Engineer: How does a nanobody grip a surface where arginine and lysine charges sit among prolines and other nonpolar side chains? That is the problem posed by the ribonuclease P protein component from a Chloroflexota bacterium.

Target: MERRFRLTSSIEIQRVRRSGKSFAHPLLVLILQAGNDPISRFAVTAGTSIGNAVQRNRAKRLLRAALREVIADFPPGYNGILIARKPLVDANFSQTSAALKSLLNQAGIASSNNNG

Starting nanobody: QVQLVESGGGLVQAGGSLRLSCAASGRTSSISAMGWFRQAPGKEREIVGAIEWSDGIIYYADSVRGRVTISRDYAQNTVYLQMNSLKPEDTAVYYCAALVTPPGSTDPYLNEELYWGQGTQVTVSS

Backbone model:
Amino acid sequence: MERRFRLTSSIEIQRVRRSGKSFAHPLLVLILQAGNDPISRFAVTAGTSIGNAVQRNRAKRLLRAALREVIADFPPGYNGILIARKPLVDANFSQTSAALKSLLNQAGIASSNNNG
Amino acid sequence: QVQLVESGGGLVQAGGSLRLSCAASGRTSSISAMGWFRQAPGKEREIVGAIEWSDGIIYYADSVRGRVTISRDYAQNTVYLQMNSLKPEDTAVYYCAALVTPPGSTDPYLNEELYWGQGTQVTVSS
């Protein structure tokens, strides 16, 4: 993921965790908060319950890949965090992408023009 | 901390159905998700599906797509797995699992702990 879309400030990450709105799916959690920068930025993380280093790194790669599909057209001004959950270790990219899009839809950010 | 007890396993003929239950006890207010895994002889344990405890969003693995339903009794801290159209390849030990928020956590989803039940055998004969 391009550097300009990365959320790297520990202070900003903690603010999102504390004050952001969480949207949970069994594979992942999305936390969103309005930020002060017009560029939307994301952090991706995996906690200790995910598994070993290989499993955690794969989970992070899945999340980053899913994020790449939506980041260029993402609405401006958000800070977000994607958190991998244990079931993601066994998921594929298609399932991860669908989960993220579902959470974005719940957050009111879906790019779908007619979901009927 | 959290104890998980599965029930409902057994022997069933191909094409049949079984319903598994998993009751959680202990620090159940800290449960953030529950789900089902299975392990067939000679295979690695694989996820069957999981449910987000607060809002009920469900994930199903592709291998069981269309043949299983996960549901919950939120008040009883119980998760169910309804399995239909069972095939011999569904033969496995089925394990309940729970994701649990550690006490005092300020980042509940980041440091979830994983708990396992003892497992219940499902055998599907042809």

Analyst: All structures and binding outcomes here are computed rather than measured. Numbering runs sequentially along each chain, without an antibody scheme. Each variant is compared with the parent sequence, the best design so far, which changes only when a variant surpasses it.

Engineer: What does Tyr109Gly do in the binder's CDR3?

Analyst: Predicted binding is greatly reduced. The tyrosine lies against target Ala24, Val29, Ile83 and Arg85, whereas the glycine variant cannot be placed reliably. Removing the ring probably uncovers that patch and loosens the loop.

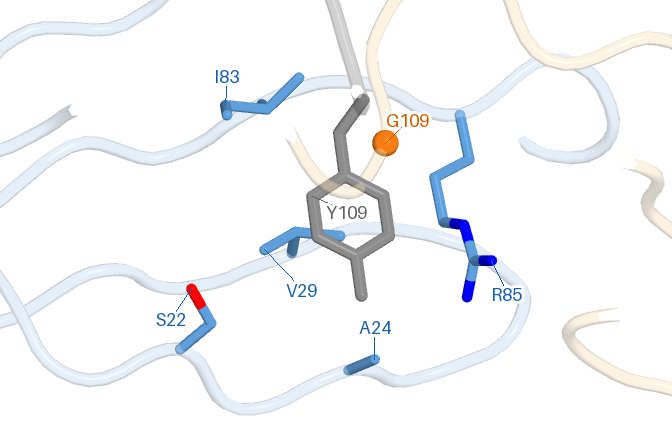
Tyr109Gly, with the old side chain gray, the new residue orange, and target Ser22, Ala24, Val29, Ile83 and Arg85 blue. Throughout, dashed lines are the polar contacts of just the one model drawn; the text goes by what most predictions agree on, which may be fewer bonds.

Engineer: And Glu112Asp, in the same loop?

Analyst: It is a far poorer predicted binder. Glu112 forms a salt bridge with target Arg85 and a backbone hydrogen bond to target Ser49. With aspartate, the binding geometry is uncertain. The charge is retained, so reach may be what matters.

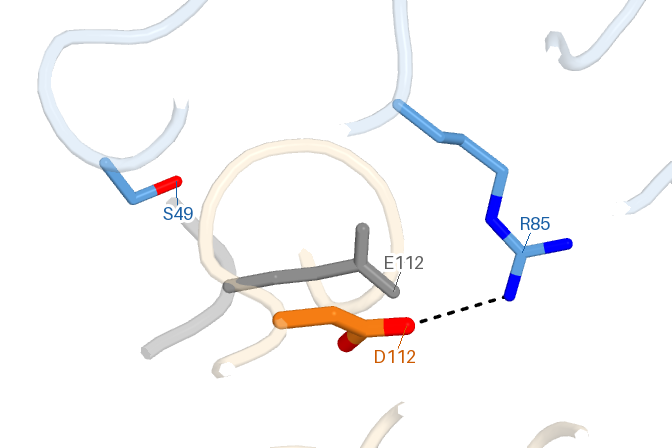
Glu112Asp with target Ser49 and Arg85.

Engineer: What about the same shortening in CDR2, Glu52Asp?

Analyst: Predicted binding is improved, and this becomes the parent sequence. Aspartate keeps the salt bridge to target Arg85 and the contacts with Ala24 and Pro26. Hydrogen bonds also appear from the backbone of binder Ser32 to Arg85, and from binder Asp55 to the Ala24 backbone. The shorter acid may let neighbouring residues settle closer.

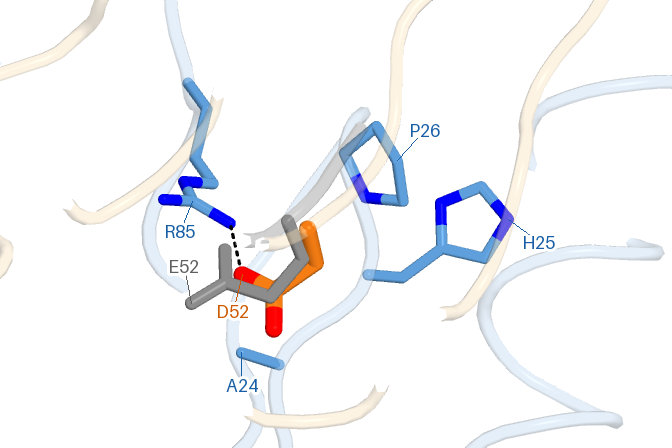
Glu52Asp with target Ala24, His25, Pro26 and Arg85.

Engineer: How does Ser32Asn fare in CDR1?

Analyst: Predicted binding is essentially unchanged, so serine stays. Its backbone hydrogen bond to target Arg85 gives way to a glancing contact, suggesting that the bond contributes little.

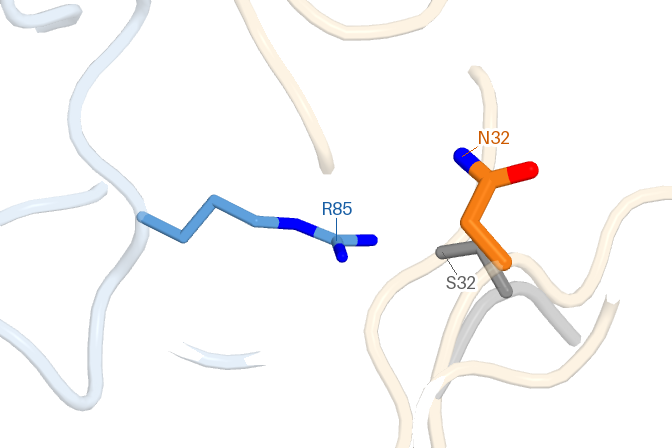
Ser32Asn beside target Arg85.

Engineer: What happens with Ala33Ile + Asp55Glu + Tyr59Phe, across CDR1 and CDR2?

Analyst: The variant is predicted to bind much more weakly. Ile33 rests against target Pro26 and Arg85, where alanine only grazes Arg85. However, Glu55 loses the hydrogen bond to the target's Ala24 backbone, and Phe59 keeps the ring contacts but lacks the hydroxyl that bonds to target Gln95. Binder Ser32 and Asp62 also lose hydrogen bonds, and binder Leu99 leaves Arg85. No single replacement can be blamed.

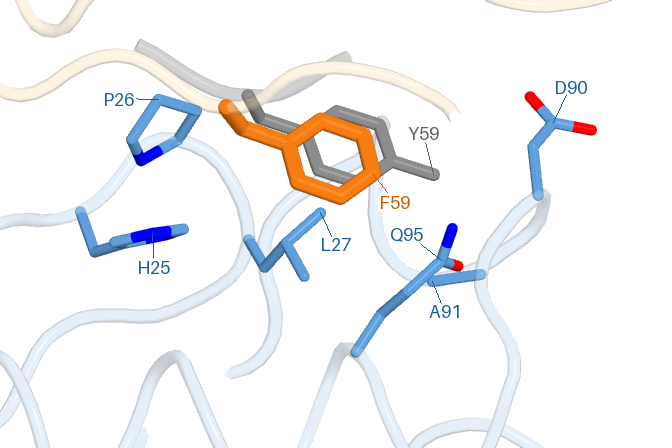
Tyr59Phe with target His25, Pro26, Leu27 and Gln95.

Engineer: And Ile57Ser + Thr101Pro + Leu114Trp, across CDR2 and CDR3?

Analyst: Predicted binding is stronger, and all three enter the parent sequence. Ser57 stays against target His25, trading isoleucine's Pro26 contact for a hydrogen bond to target Gln106. The broad Trp114 ring covers target Pro87 as well as Lys86, which leucine already reaches. Neither residue at 101 touches the target consistently. Binder Asn111 gains hydrogen bonds to target Thr48 and the Ser49 backbone, while binder Leu99 loses its Arg85 contact. The credit belongs to the combination.

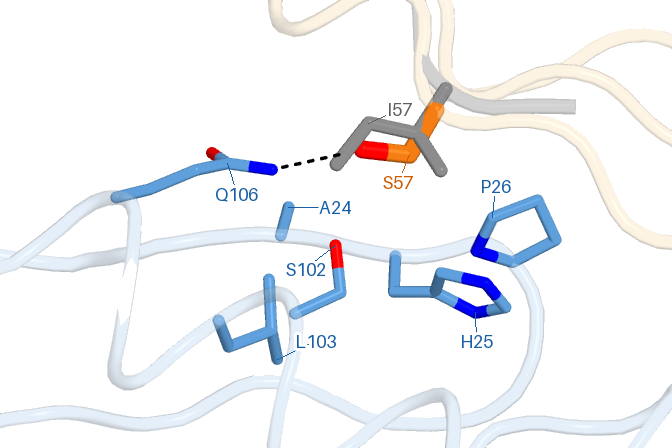
Ile57Ser with target His25, Pro26 and Gln106.

Engineer: What does Tyr59Arg do in CDR2?

Analyst: It is far inferior by the score. Tyrosine sits against target Pro26, Leu27 and Gln95. With arginine the nanobody docks differently, and this residue contacts target Ile11 and forms a salt bridge with Glu12. A flexible cation probably suits the original, largely nonpolar patch poorly.

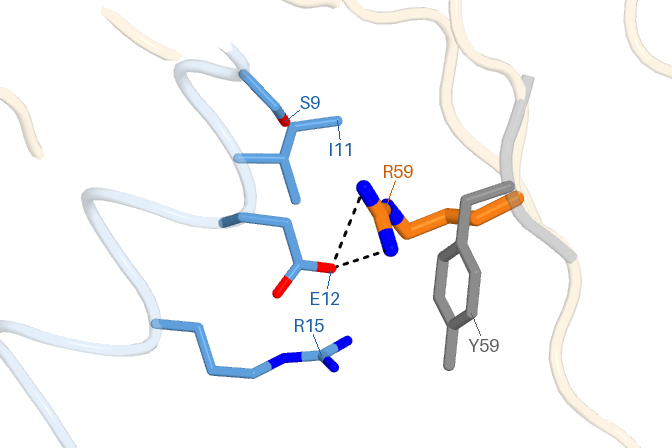
Tyr59Arg near target Ile11 and Glu12, with the old binder laid onto the new pose.

Engineer: How about Tyr59Asp + Asn111Tyr + Glu113Asn, spanning CDR2 and CDR3?

Analyst: Predicted binding is much weaker, and no dependable arrangement emerges. The variant removes the Tyr59 ring, the Asn111 amide beside target Thr48 and Ser49, and the Glu113 charge that pairs with target Lys86. Any of these losses could contribute.

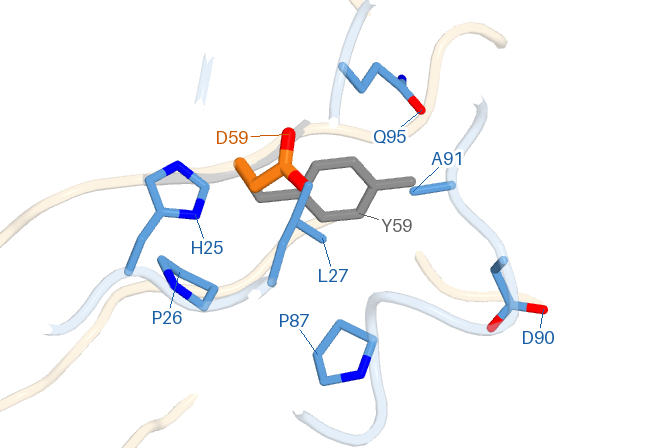
Tyr59Asp laid onto the parent's pose, near target Pro26, Leu27 and Gln95.

Engineer: Back in CDR1, what about Ser32Tyr?

Analyst: This is a much poorer predicted binder. In this parent, serine hydrogen bonds to target Arg85 through both backbone and side chain, while the variant has no trustworthy placement. Since asparagine is tolerated, the ring's bulk is a likelier cause than lost bonding.

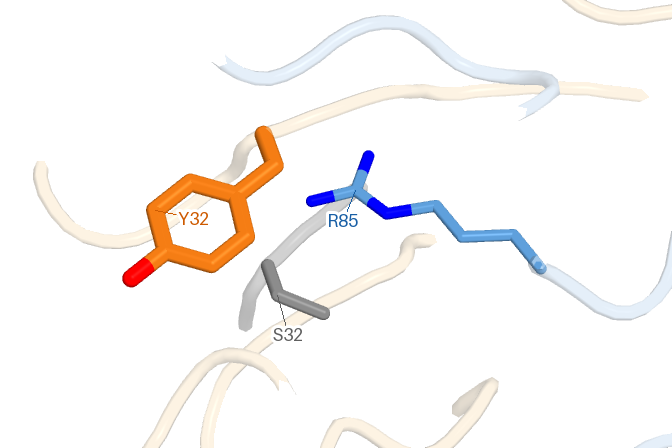
Ser32Tyr beside target Arg85.

Engineer: And Asp107Asn in CDR3?

Analyst: Predicted binding is sharply reduced. Aspartate forms a salt bridge with target Arg17, and the neutral amide leaves the docking unresolved. Their similar sizes point to charge as the important feature.

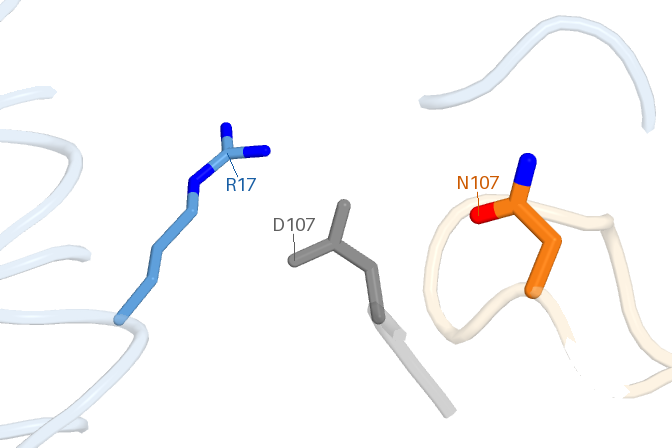
Asp107Asn laid onto the parent's pose, near target Arg17.

Engineer: What comes of Asp55Ser in CDR2?

Analyst: It is predicted to bind more tightly and is carried forward. Serine keeps the hydrogen bond to the target's Ala24 backbone without pressing against that residue as aspartate does. No added contact explains the gain, though a small neutral group may shed water more easily.

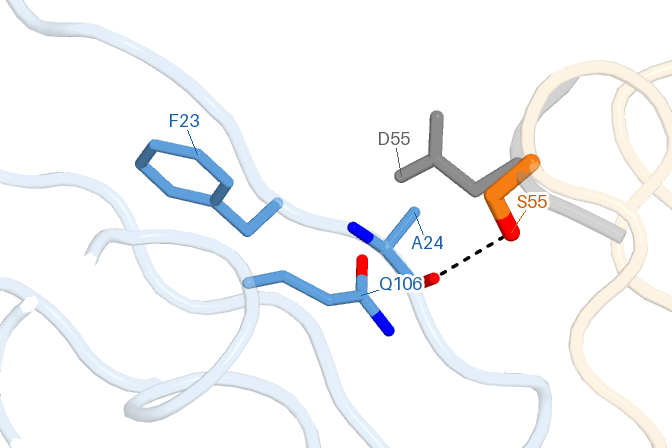
Asp55Ser with target Phe23, Ala24 and Gln106.

Engineer: How does Leu99Arg do in CDR3?

Analyst: By the score, it is greatly inferior. Leucine now lies against target Lys86, and the arginine variant finds no reliable fit. Added positive charge may be repelled by that lysine and neighbouring Arg85.

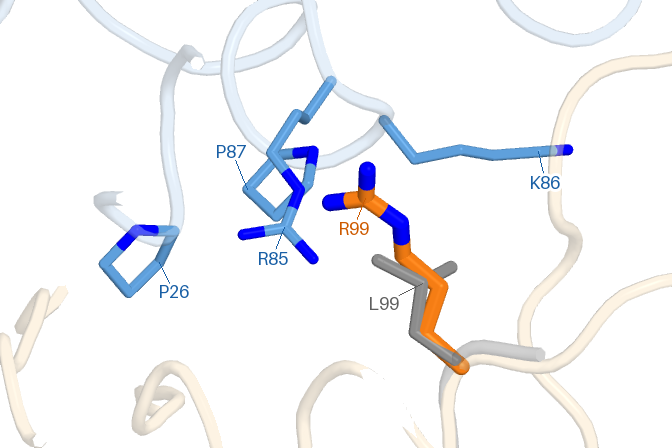
Leu99Arg laid onto the parent's pose, near target Arg85, Lys86 and Pro87.

Engineer: What about Ala50Pro in CDR2?

Analyst: Predicted binding is weaker. Proline keeps alanine's contact with target Pro26 and adds Pro87, but binder Asp52 loses contact with target His25. Proline's constrained backbone may distort the strand leading into the loop.

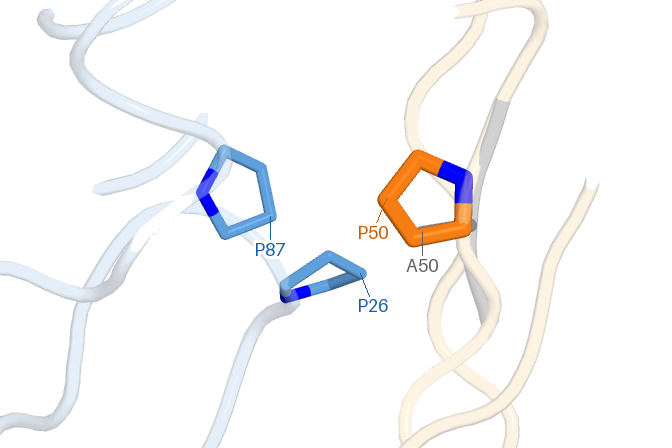
Ala50Pro with target Pro26 and Pro87.

Engineer: And Leu99Gln in CDR3?

Analyst: It is a poorer predicted binder. Where leucine rests on target Lys86, glutamine only brushes Arg85, Lys86 and Pro87. Binder Ser32 loses a hydrogen bond to Arg85, and binder Tyr109 loses contact with target Ile83. Together with the arginine result, this suggests a preference for a nonpolar side chain.

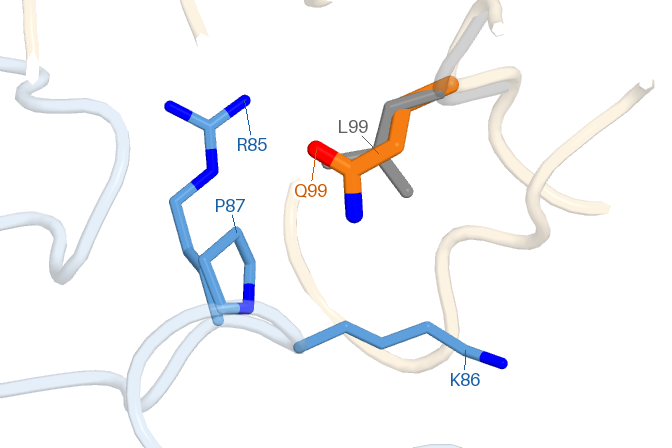
Leu99Gln with target Arg85, Lys86 and Pro87.

Engineer: What does Ser32Gln do in CDR1?

Analyst: Predicted binding is about the same, and the parent sequence stands. Glutamine merely skims target Arg85, again suggesting that serine's hydrogen bonds are dispensable.

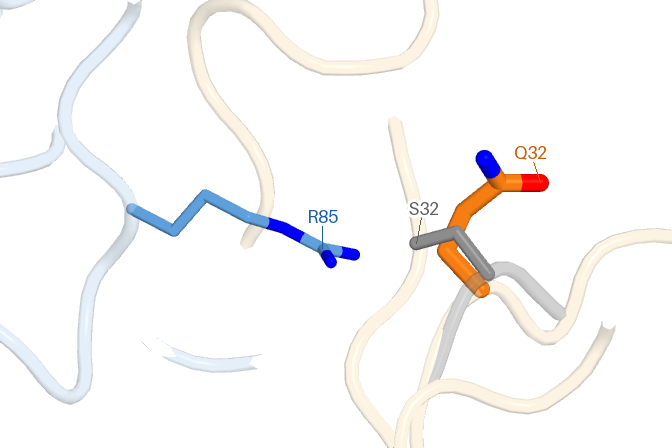
Ser32Gln beside target Arg85.

Engineer: Which design is best overall?

Analyst: The one carrying Glu52Asp + Asp55Ser + Ile57Ser + Thr101Pro + Leu114Trp. It is a far better predicted binder than the start, with a confidently modelled interface.

Final sequence: QVQLVESGGGLVQAGGSLRLSCAASGRTSSISAMGWFRQAPGKEREIVGAIDWSSGSIYYADSVRGRVTISRDYAQNTVYLQMNSLKPEDTAVYYCAALVPPPGSTDPYLNEEWYWGQGTQVTVSS

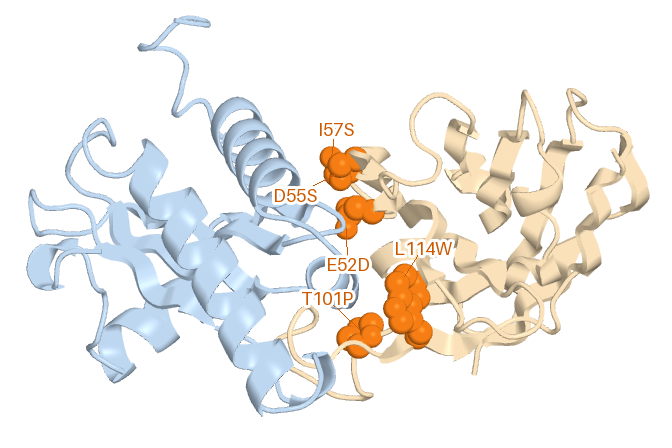
The final complex, with the target pale blue, the binder pale orange and the side chains that differ from the start as orange spheres.

Engineer: So what does this target want from a binder?

Analyst: The predictions favor acids of suitable length facing its arginines: binder Asp52 and Glu112 at target Arg85, and binder Asp107 at target Arg17. They favor the binder's Tyr59 and Tyr109 rings over the nonpolar patches, nonpolar Leu99 against target Lys86, and small, neutral Ser55 at the target's Ala24 backbone. Binder Ser57, Pro101 and Trp114 are supported only as a group. In the binder, they argue against removing those rings, shortening Glu112 or neutralizing Asp107, and against tyrosine at 32, proline at 50, or arginine or glutamine at 99.